Researcher: The target is the bacterial small ribosomal subunit protein bS20.

Target sequence: MANIKSAKKRINQTNRRSEINKSRRSQIRSGIKNLHSLILNKKKEESRKKFLSIESALSKAVSKGIFKKNTASRVISRLSGKLKKISQ

Starting binder: MKEFIKEFIDVLRKQGNLALESEEEVEEVEERLAGYEGSIEDLGDAVVDVQKAVAREKESYGEDVLDLIEDSRDEVRANLREFAREYREAQ

Co-folded model of the target and the binder:
């Protein structure tokens, strides 16, 4: 028990840049989940605005090495396709 | 092993390498891993694969969340190696 907590403590030391990157990953993940909900509820204009925000955030995250380029490309392409399928 | 897994998942969350990071998502992942009988060496891949299984059950996540989970696999593996090493050195 104590050995596990000691190991955890040593790994969980952070610096400011690590915290910024963690926050960017979390915001992108939450944003994608939010966009999926907006699309399911057929909120076309809200979904379009959110998609543009996510596309911008993913592009920045790739340039900073936070997500892999191919991952971002697949996600953007799939979300764009879903957005175009919203009737009305 | 249960305590090791719980603390490893918390390490992943605090390092930003756990894609399913909400309290409810973490509980679900931990529940599925409660009966884990594999090696520590394979635990990182087990955590990634369990997250994908949990995400597949949530229609609102879609393939995009699965891609984000898979993107993290290398970082999860690295965190496991570091955590296991620190654990051995603390004994």
């Amino acid at each position: 028990m104590a050995n596990i907590k000691s190991a955890k403590k040593r790994i969980n030391q952070t610096n400011r840049r690590s915290e910024i990157n963690k926050s960017r990953r979390s915001q992108i993940r939450s944003g994608i989940k939010n966009l999926h909900s907006l699309i399911l509820n057929k909120k076309k204009e809200e979904s379009r605005k959110k998609f543009l925000s996510i596309e911008s955030a993913l592009s920045k995250a790739v340039s900073k090495g936070i997500f892999k380029k191919n991952t971002a490309s697949r996600v953007i392409s799939r979300l764009s396709g879903k957005l175009k399928k919203i009737s009305q | 092993m249960k305590e090791f897994i719980k603390e490893f998942i918390d390490v992943l969350r605090k390092q930003g390498n756990l894609a399913l990071e909400s309290e409810e998502e973490v509980e679900e992942v931990e529940e599925r891993l409660a009966g884990y009988e594999g090696s520590i060496e394979d635990l990182g891949d087990a955590v990634v694969d369990v997250q994908k299984a949990v995400a597949r059950e949530k229609e609102s996540y879609g393939e995009d969340v699965l891609d984000l989970i898979e993107d993290s696999r290398d970082e999860v593996r690295a965190n496991l190696r570091e955590f296991a090493r620190e654990y051995r050195e603390a004994q």

Modeller: All structures and binding effects here are predictions, so experiments might show otherwise.

Researcher: What happens with glutamate in place of Lys14, in the binder's first helix?

Modeller: Predicted affinity is about the same. Lys14 sits near the target's like-charged Lys8 and hydrogen-bonds through its backbone to Lys22. Glutamate removes that charge conflict and forms a salt bridge with Lys22, while still touching Asn12. The better pairing brings no clear benefit, so the parent sequence stays.

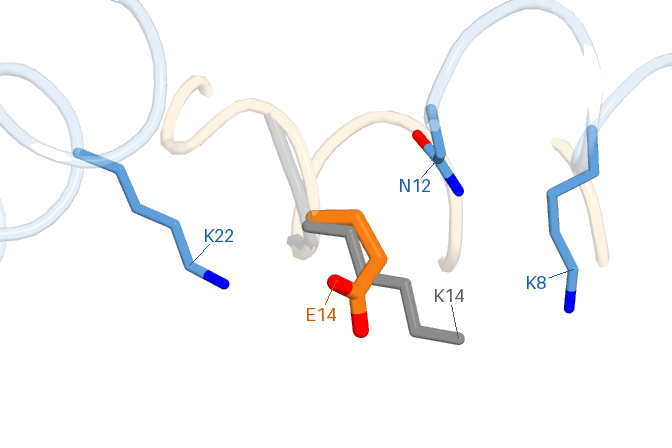
Glutamate in place of binder Lys14 near target Lys8, Asn12 and Lys22, with the old side chain gray, the new one orange and target residues blue. Here and below, any dashes link polar atoms that lie close in one sampled model; the text goes by what most predictions agree on, which may be fewer bonds.

Researcher: And histidine in place of Phe4, in the same helix?

Modeller: The mutant ranks level with the parent sequence and is not kept. Phe4 rests against the target's Ile4, whereas the more polar histidine finds no steady partner. That hydrophobic contact seems dispensable.

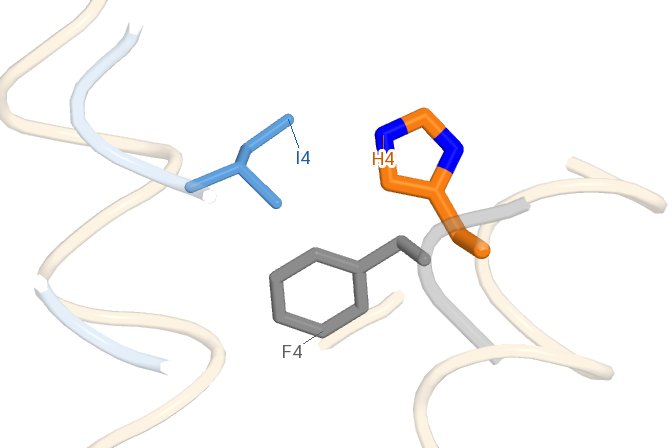
Histidine in place of binder Phe4, with target Ile4.

Researcher: What about threonine in place of Asp64, in the fourth helix?

Modeller: Computed binding goes down. Asp64 forms salt bridges with the target's Arg78 and Lys82. Threonine keeps the hydrogen bond to His36 and the contacts with Val75 and Arg78, but loses both bridges and the contact with Leu79. This basic patch probably needs a negative charge, and aspartate stays.

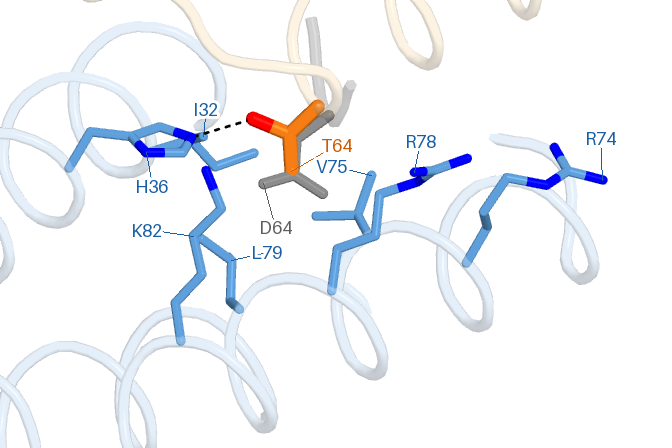
Threonine in place of binder Asp64, with target His36, Val75, Arg78, Leu79 and Lys82.

Researcher: How does phenylalanine in place of Leu68 fare, one turn along?

Modeller: It ranks lower, so leucine remains. Leu68 lies against the target's Arg29, Ile32 and Phe67, and the ring reaches Thr71 and Val75 as well. However, the binder's Asp64 loses both salt bridges, although its Glu63 gains one with Arg78. The extra bulk may disturb the neighbouring charge pairs.

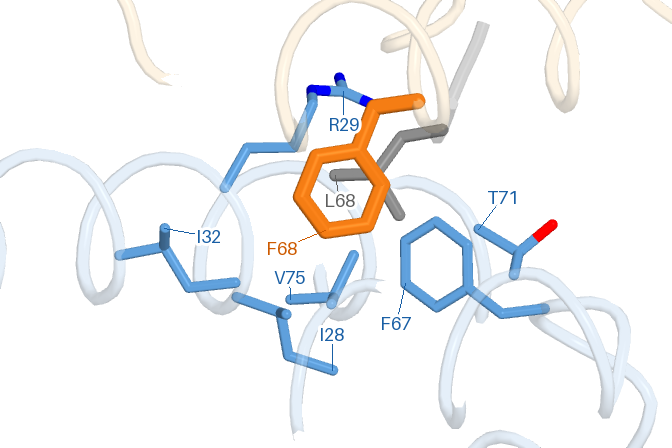
Phenylalanine in place of binder Leu68, with target Arg29, Ile32, Phe67, Thr71 and Val75.

Researcher: What about arginine in place of Gln15 in the first helix, with leucine in place of Glu86 in the fourth?

Modeller: Predicted affinity hardly moves, and neither is kept. Arginine loses glutamine's hydrogen bond to the backbone of the target's Ile11 but touches its Asn15. Leucine keeps glutamate's packing against the target's Ala7, Arg10 and Ile11 without the salt bridge to Arg10. The binder's Glu89 takes over that bridge, which may compensate.

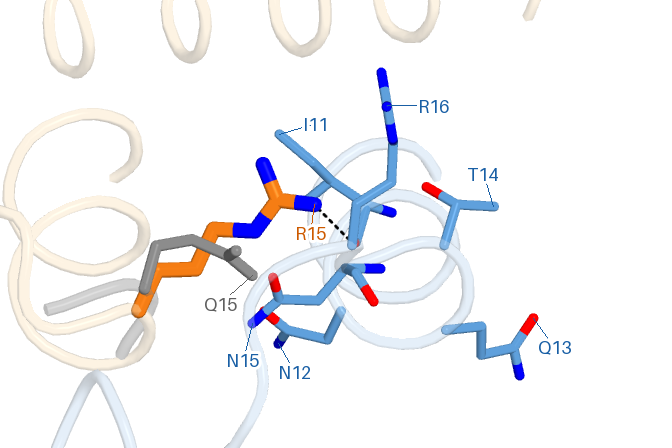
Arginine in place of binder Gln15, with target residues including Ile11, Asn12 and Asn15.

Researcher: And asparagine in place of Asp67, in the fourth helix?

Modeller: Predicted affinity falls. Asp67 pairs with both Arg74 and Arg78 on the target, while asparagine only grazes them. Since the two side chains are similar in size and shape, the lost charge is the likely cause. The parent sequence stands.

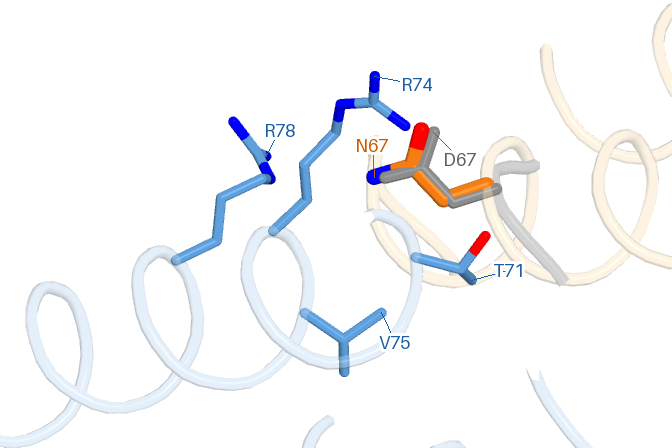
Asparagine in place of binder Asp67, with target Thr71, Arg74, Val75 and Arg78.

Researcher: What does arginine in place of Glu86 do?

Modeller: Computed binding is essentially unchanged, and glutamate stays. The salt bridge with the target's Arg10 gives way to two neighbouring positive charges, while packing on Ala7 and Arg10 persists. Tolerance of even a charge reversal suggests that this bridge contributes little.

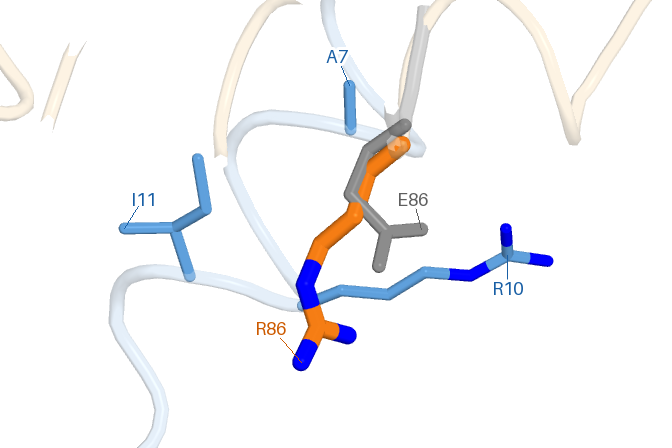
Arginine in place of binder Glu86, with target Ala7, Arg10 and Ile11.

Researcher: And arginine in place of Glu25, in the second helix?

Modeller: Predicted affinity falls sharply, so it is dropped. Glu25 forms a salt bridge with the target's Lys33. Repulsion between arginine and that lysine is plausible, but the mutant has no reliably predicted binding arrangement, so its contacts cannot confirm this.

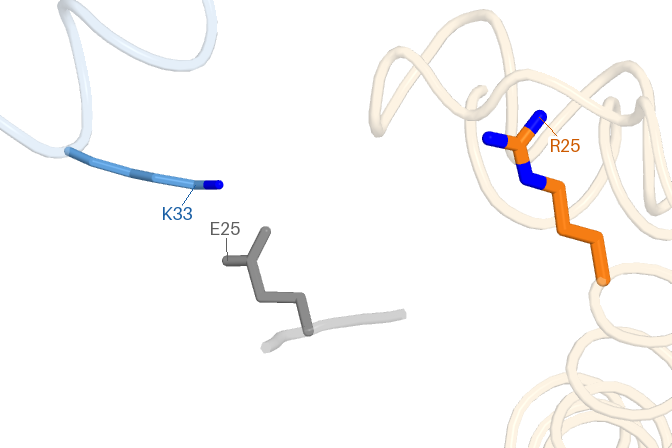
Arginine in place of binder Glu25, overlaid on the parent sequence's pose, with target Lys33.

Researcher: What about valine in place of Phe4, with glutamate in place of Asp74 in the fourth helix?

Modeller: The pair ranks about the same and is not carried forward. Valine gives up phenylalanine's contact with the target's Ile4, as histidine does. Asp74 only brushes the target's Lys68, and the longer glutamate holds no steady contact. Neither position appears to bear much load here.

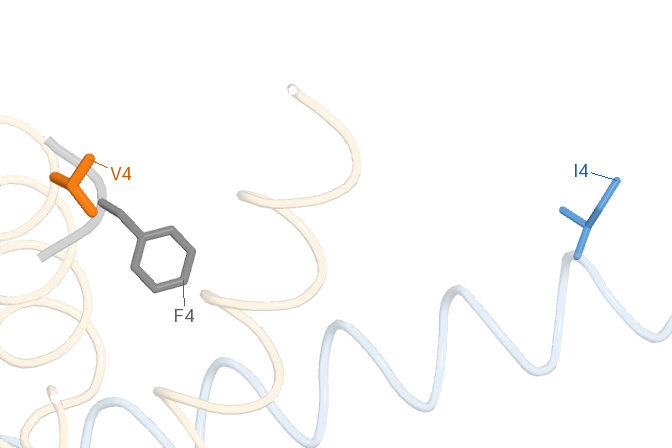
Valine in place of binder Phe4, with target Ile4.

Researcher: How about lysine in place of Asp71 and methionine in place of Phe83, both in the fourth helix?

Modeller: Computed binding goes down steeply, and both are discarded. Asp71 hydrogen-bonds to the target's Thr71 and the backbone of Lys68, while Phe83 covers Ala7, Lys8 and Ile11. Lysine cannot accept hydrogen bonds as aspartate does, and methionine lacks the broad ring. Either could be responsible, and the mutant's placement is too uncertain to interpret.

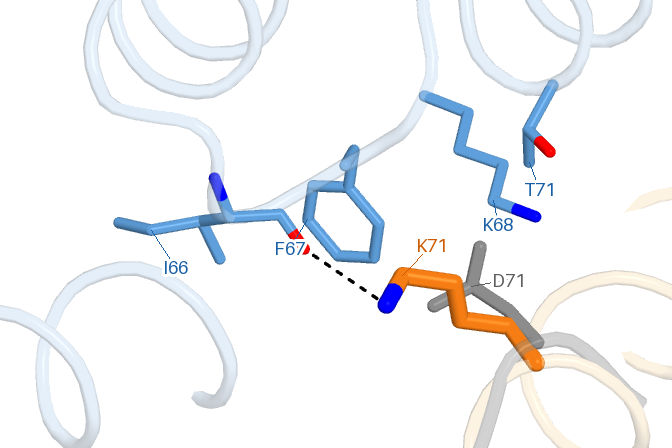
Lysine in place of binder Asp71, with target Ile66, Phe67, Lys68 and Thr71.

Researcher: And arginine in place of Lys14, with leucine in place of Glu86?

Modeller: Predicted affinity holds steady, leaving the parent sequence as it is. Arginine keeps lysine's contacts with the target's Asn12 and Lys22. Leucine again preserves the packing, and the binder's Glu89 again picks up the target's Arg10. Both positions seem permissive.

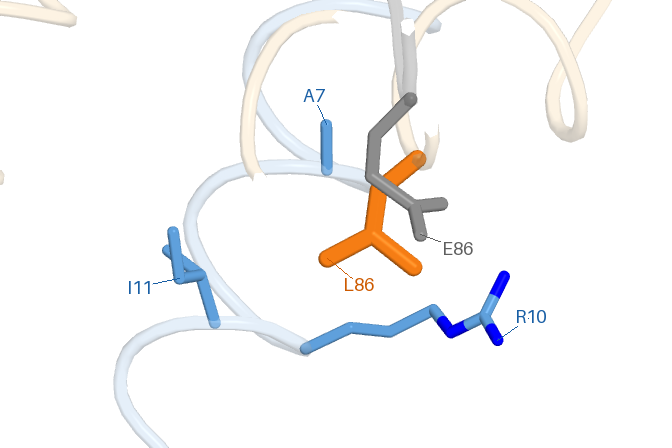
Leucine in place of binder Glu86, with target Ala7, Arg10 and Ile11.

Researcher: What about aspartate in place of Glu21, in the loop after the first helix?

Modeller: This mutant ranks lower, so glutamate stays. Glu21 makes a salt bridge with the target's Arg29 and a hydrogen bond with Ser26. Aspartate, one carbon shorter, keeps only the bridge. Reach apparently matters here as well as charge.

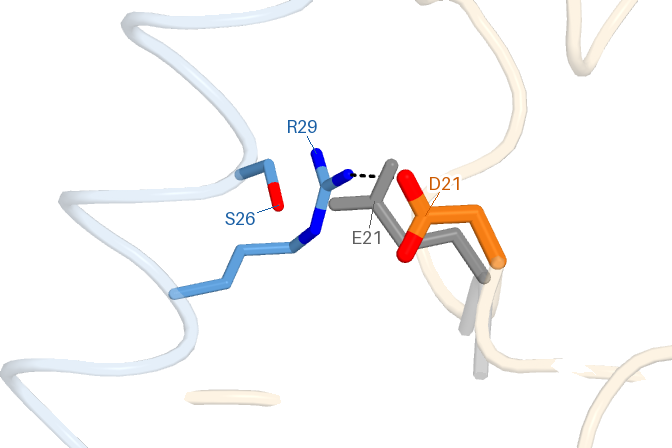
Aspartate in place of binder Glu21, with target Ser26 and Arg29.

Researcher: What happens with leucine in place of Asn17 and alanine in place of Ser60, both in loops?

Modeller: Predicted affinity rises, and this mutant becomes the parent sequence. Asn17 scarcely meets the target's Arg25 and Arg29, whereas leucine settles against Arg25, whose carbon stem can suit a hydrophobic partner. Alanine loses Ser60's backbone hydrogen bond to the target's His36 and makes only faint contact. The binder's Tyr61 also gains a hydrogen bond to Lys33, and its Glu75 a salt bridge with Arg25. Those gains may outweigh the losses, but neither substitution can be credited alone.

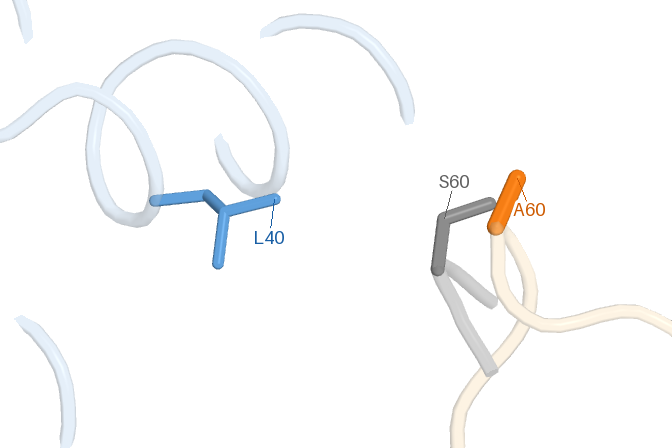
Alanine in place of binder Ser60, with target Leu40.

Researcher: On that background, what does threonine in place of Leu68 do?

Modeller: Predicted affinity is much lower, and leucine is retained. Both residues touch the target's Phe67, but the binder's Tyr61 loses its hydrogen bond to Lys33, and its Asp64 stops packing against His36. With phenylalanine also unfavorable, the site may need leucine's particular size and hydrophobic shape to keep its neighbours seated.

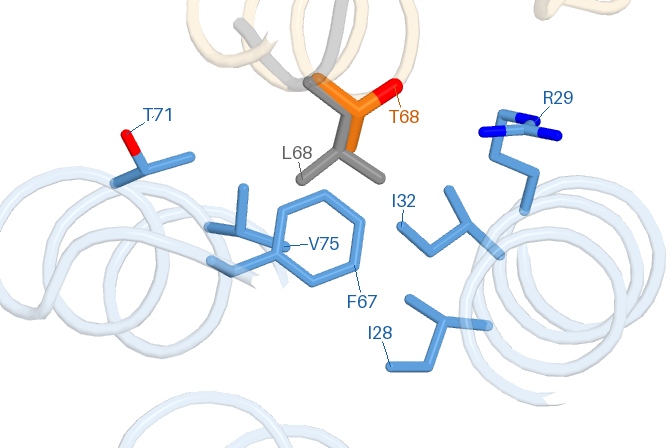
Threonine in place of binder Leu68, with target residues including Arg29, Ile32 and Phe67.

Researcher: And glutamine in place of Asp10 with tryptophan in place of Val11, in the first helix?

Modeller: The mutant ranks far lower and is set aside. Asp10 forms a salt bridge with the target's Lys8, and Val11 packs against that lysine. Neither replacement keeps a steady contact, and the binder's Glu7 also lets go of Ile4 and Lys8. Lost charge, added bulk or both may dislodge this stretch.

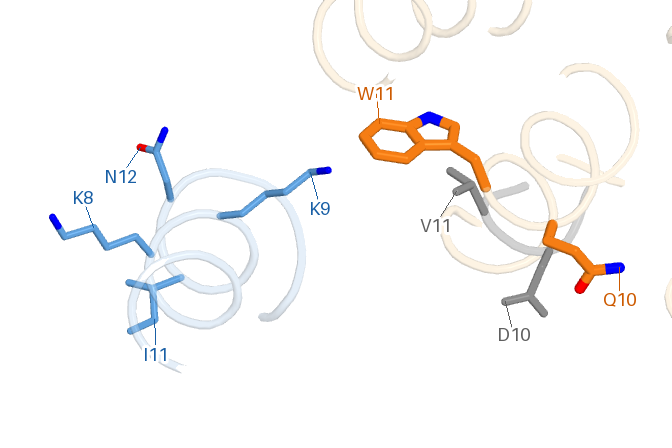
Glutamine and tryptophan in place of binder Asp10 and Val11, with target Lys8, Lys9, Ile11 and Asn12.

Researcher: What about asparagine in place of Glu57, in the third helix?

Modeller: Computed binding goes up, and the substitution is kept. Neither residue has a steady contact with the target. The only new contact is the binder's Ala60 resting against the target's Lys33, so the effect may be indirect, and the contacts do not fully explain it.

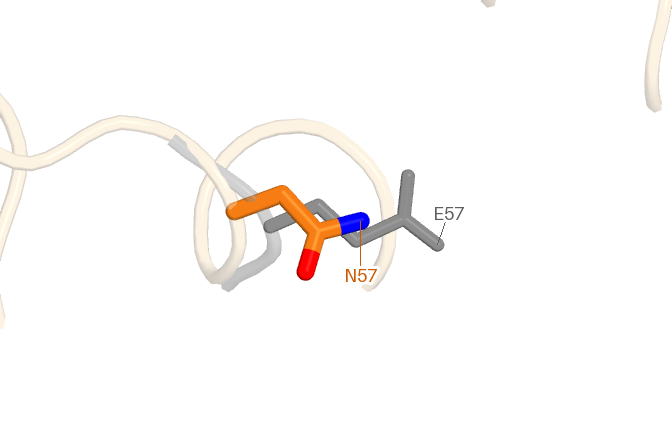
Asparagine in place of binder Glu57, with no target residue close enough to be drawn.

Researcher: Which design is best overall?

Modeller: That last mutant, carrying Leu17, Asn57 and Ala60. It ranks far higher than the starting binder, and its interface is predicted with confidence.

Final sequence: MKEFIKEFIDVLRKQGLLALESEEEVEEVEERLAGYEGSIEDLGDAVVDVQKAVARNKEAYGEDVLDLIEDSRDEVRANLREFAREYREAQ

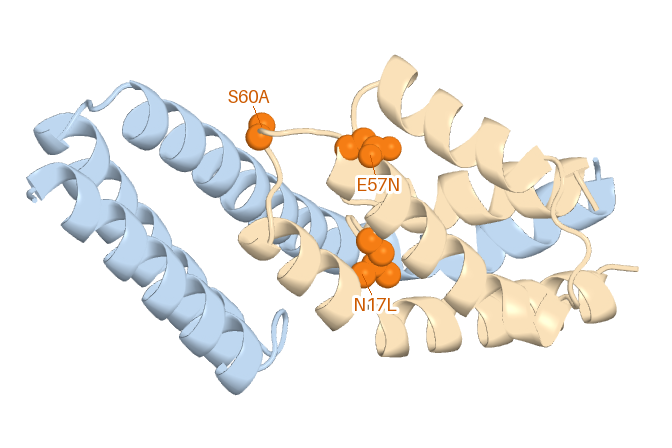
The final complex, with the target pale blue, the binder pale orange and side chains that differ from the start as orange spheres.

Researcher: What does this target want from a binder?

Modeller: The predictions favor acidic side chains at particular basic sites. The binder's Asp64 and Asp67 face the target's Arg74, Arg78 and Lys82, and its Glu21 is long enough to reach both Ser26 and Arg29. Binder position 68 favors leucine against the target's Phe67. Leu17, against the target's Arg25, is favored together with Ala60, and Asn57 helps without steady contact.

The binder's Asp71, Phe83, Asp10 and Val11 look worth preserving for their hydrogen bonding, charge or packing, though that evidence comes only from paired substitutions. Positions 4, 14 and 86 tolerate varied chemistry, so a salt bridge is not automatically valuable. The predictions argue against neutralizing positions 64 or 67, shortening Glu21, putting arginine at 25, or replacing Leu68 with something bulkier or smaller and polar.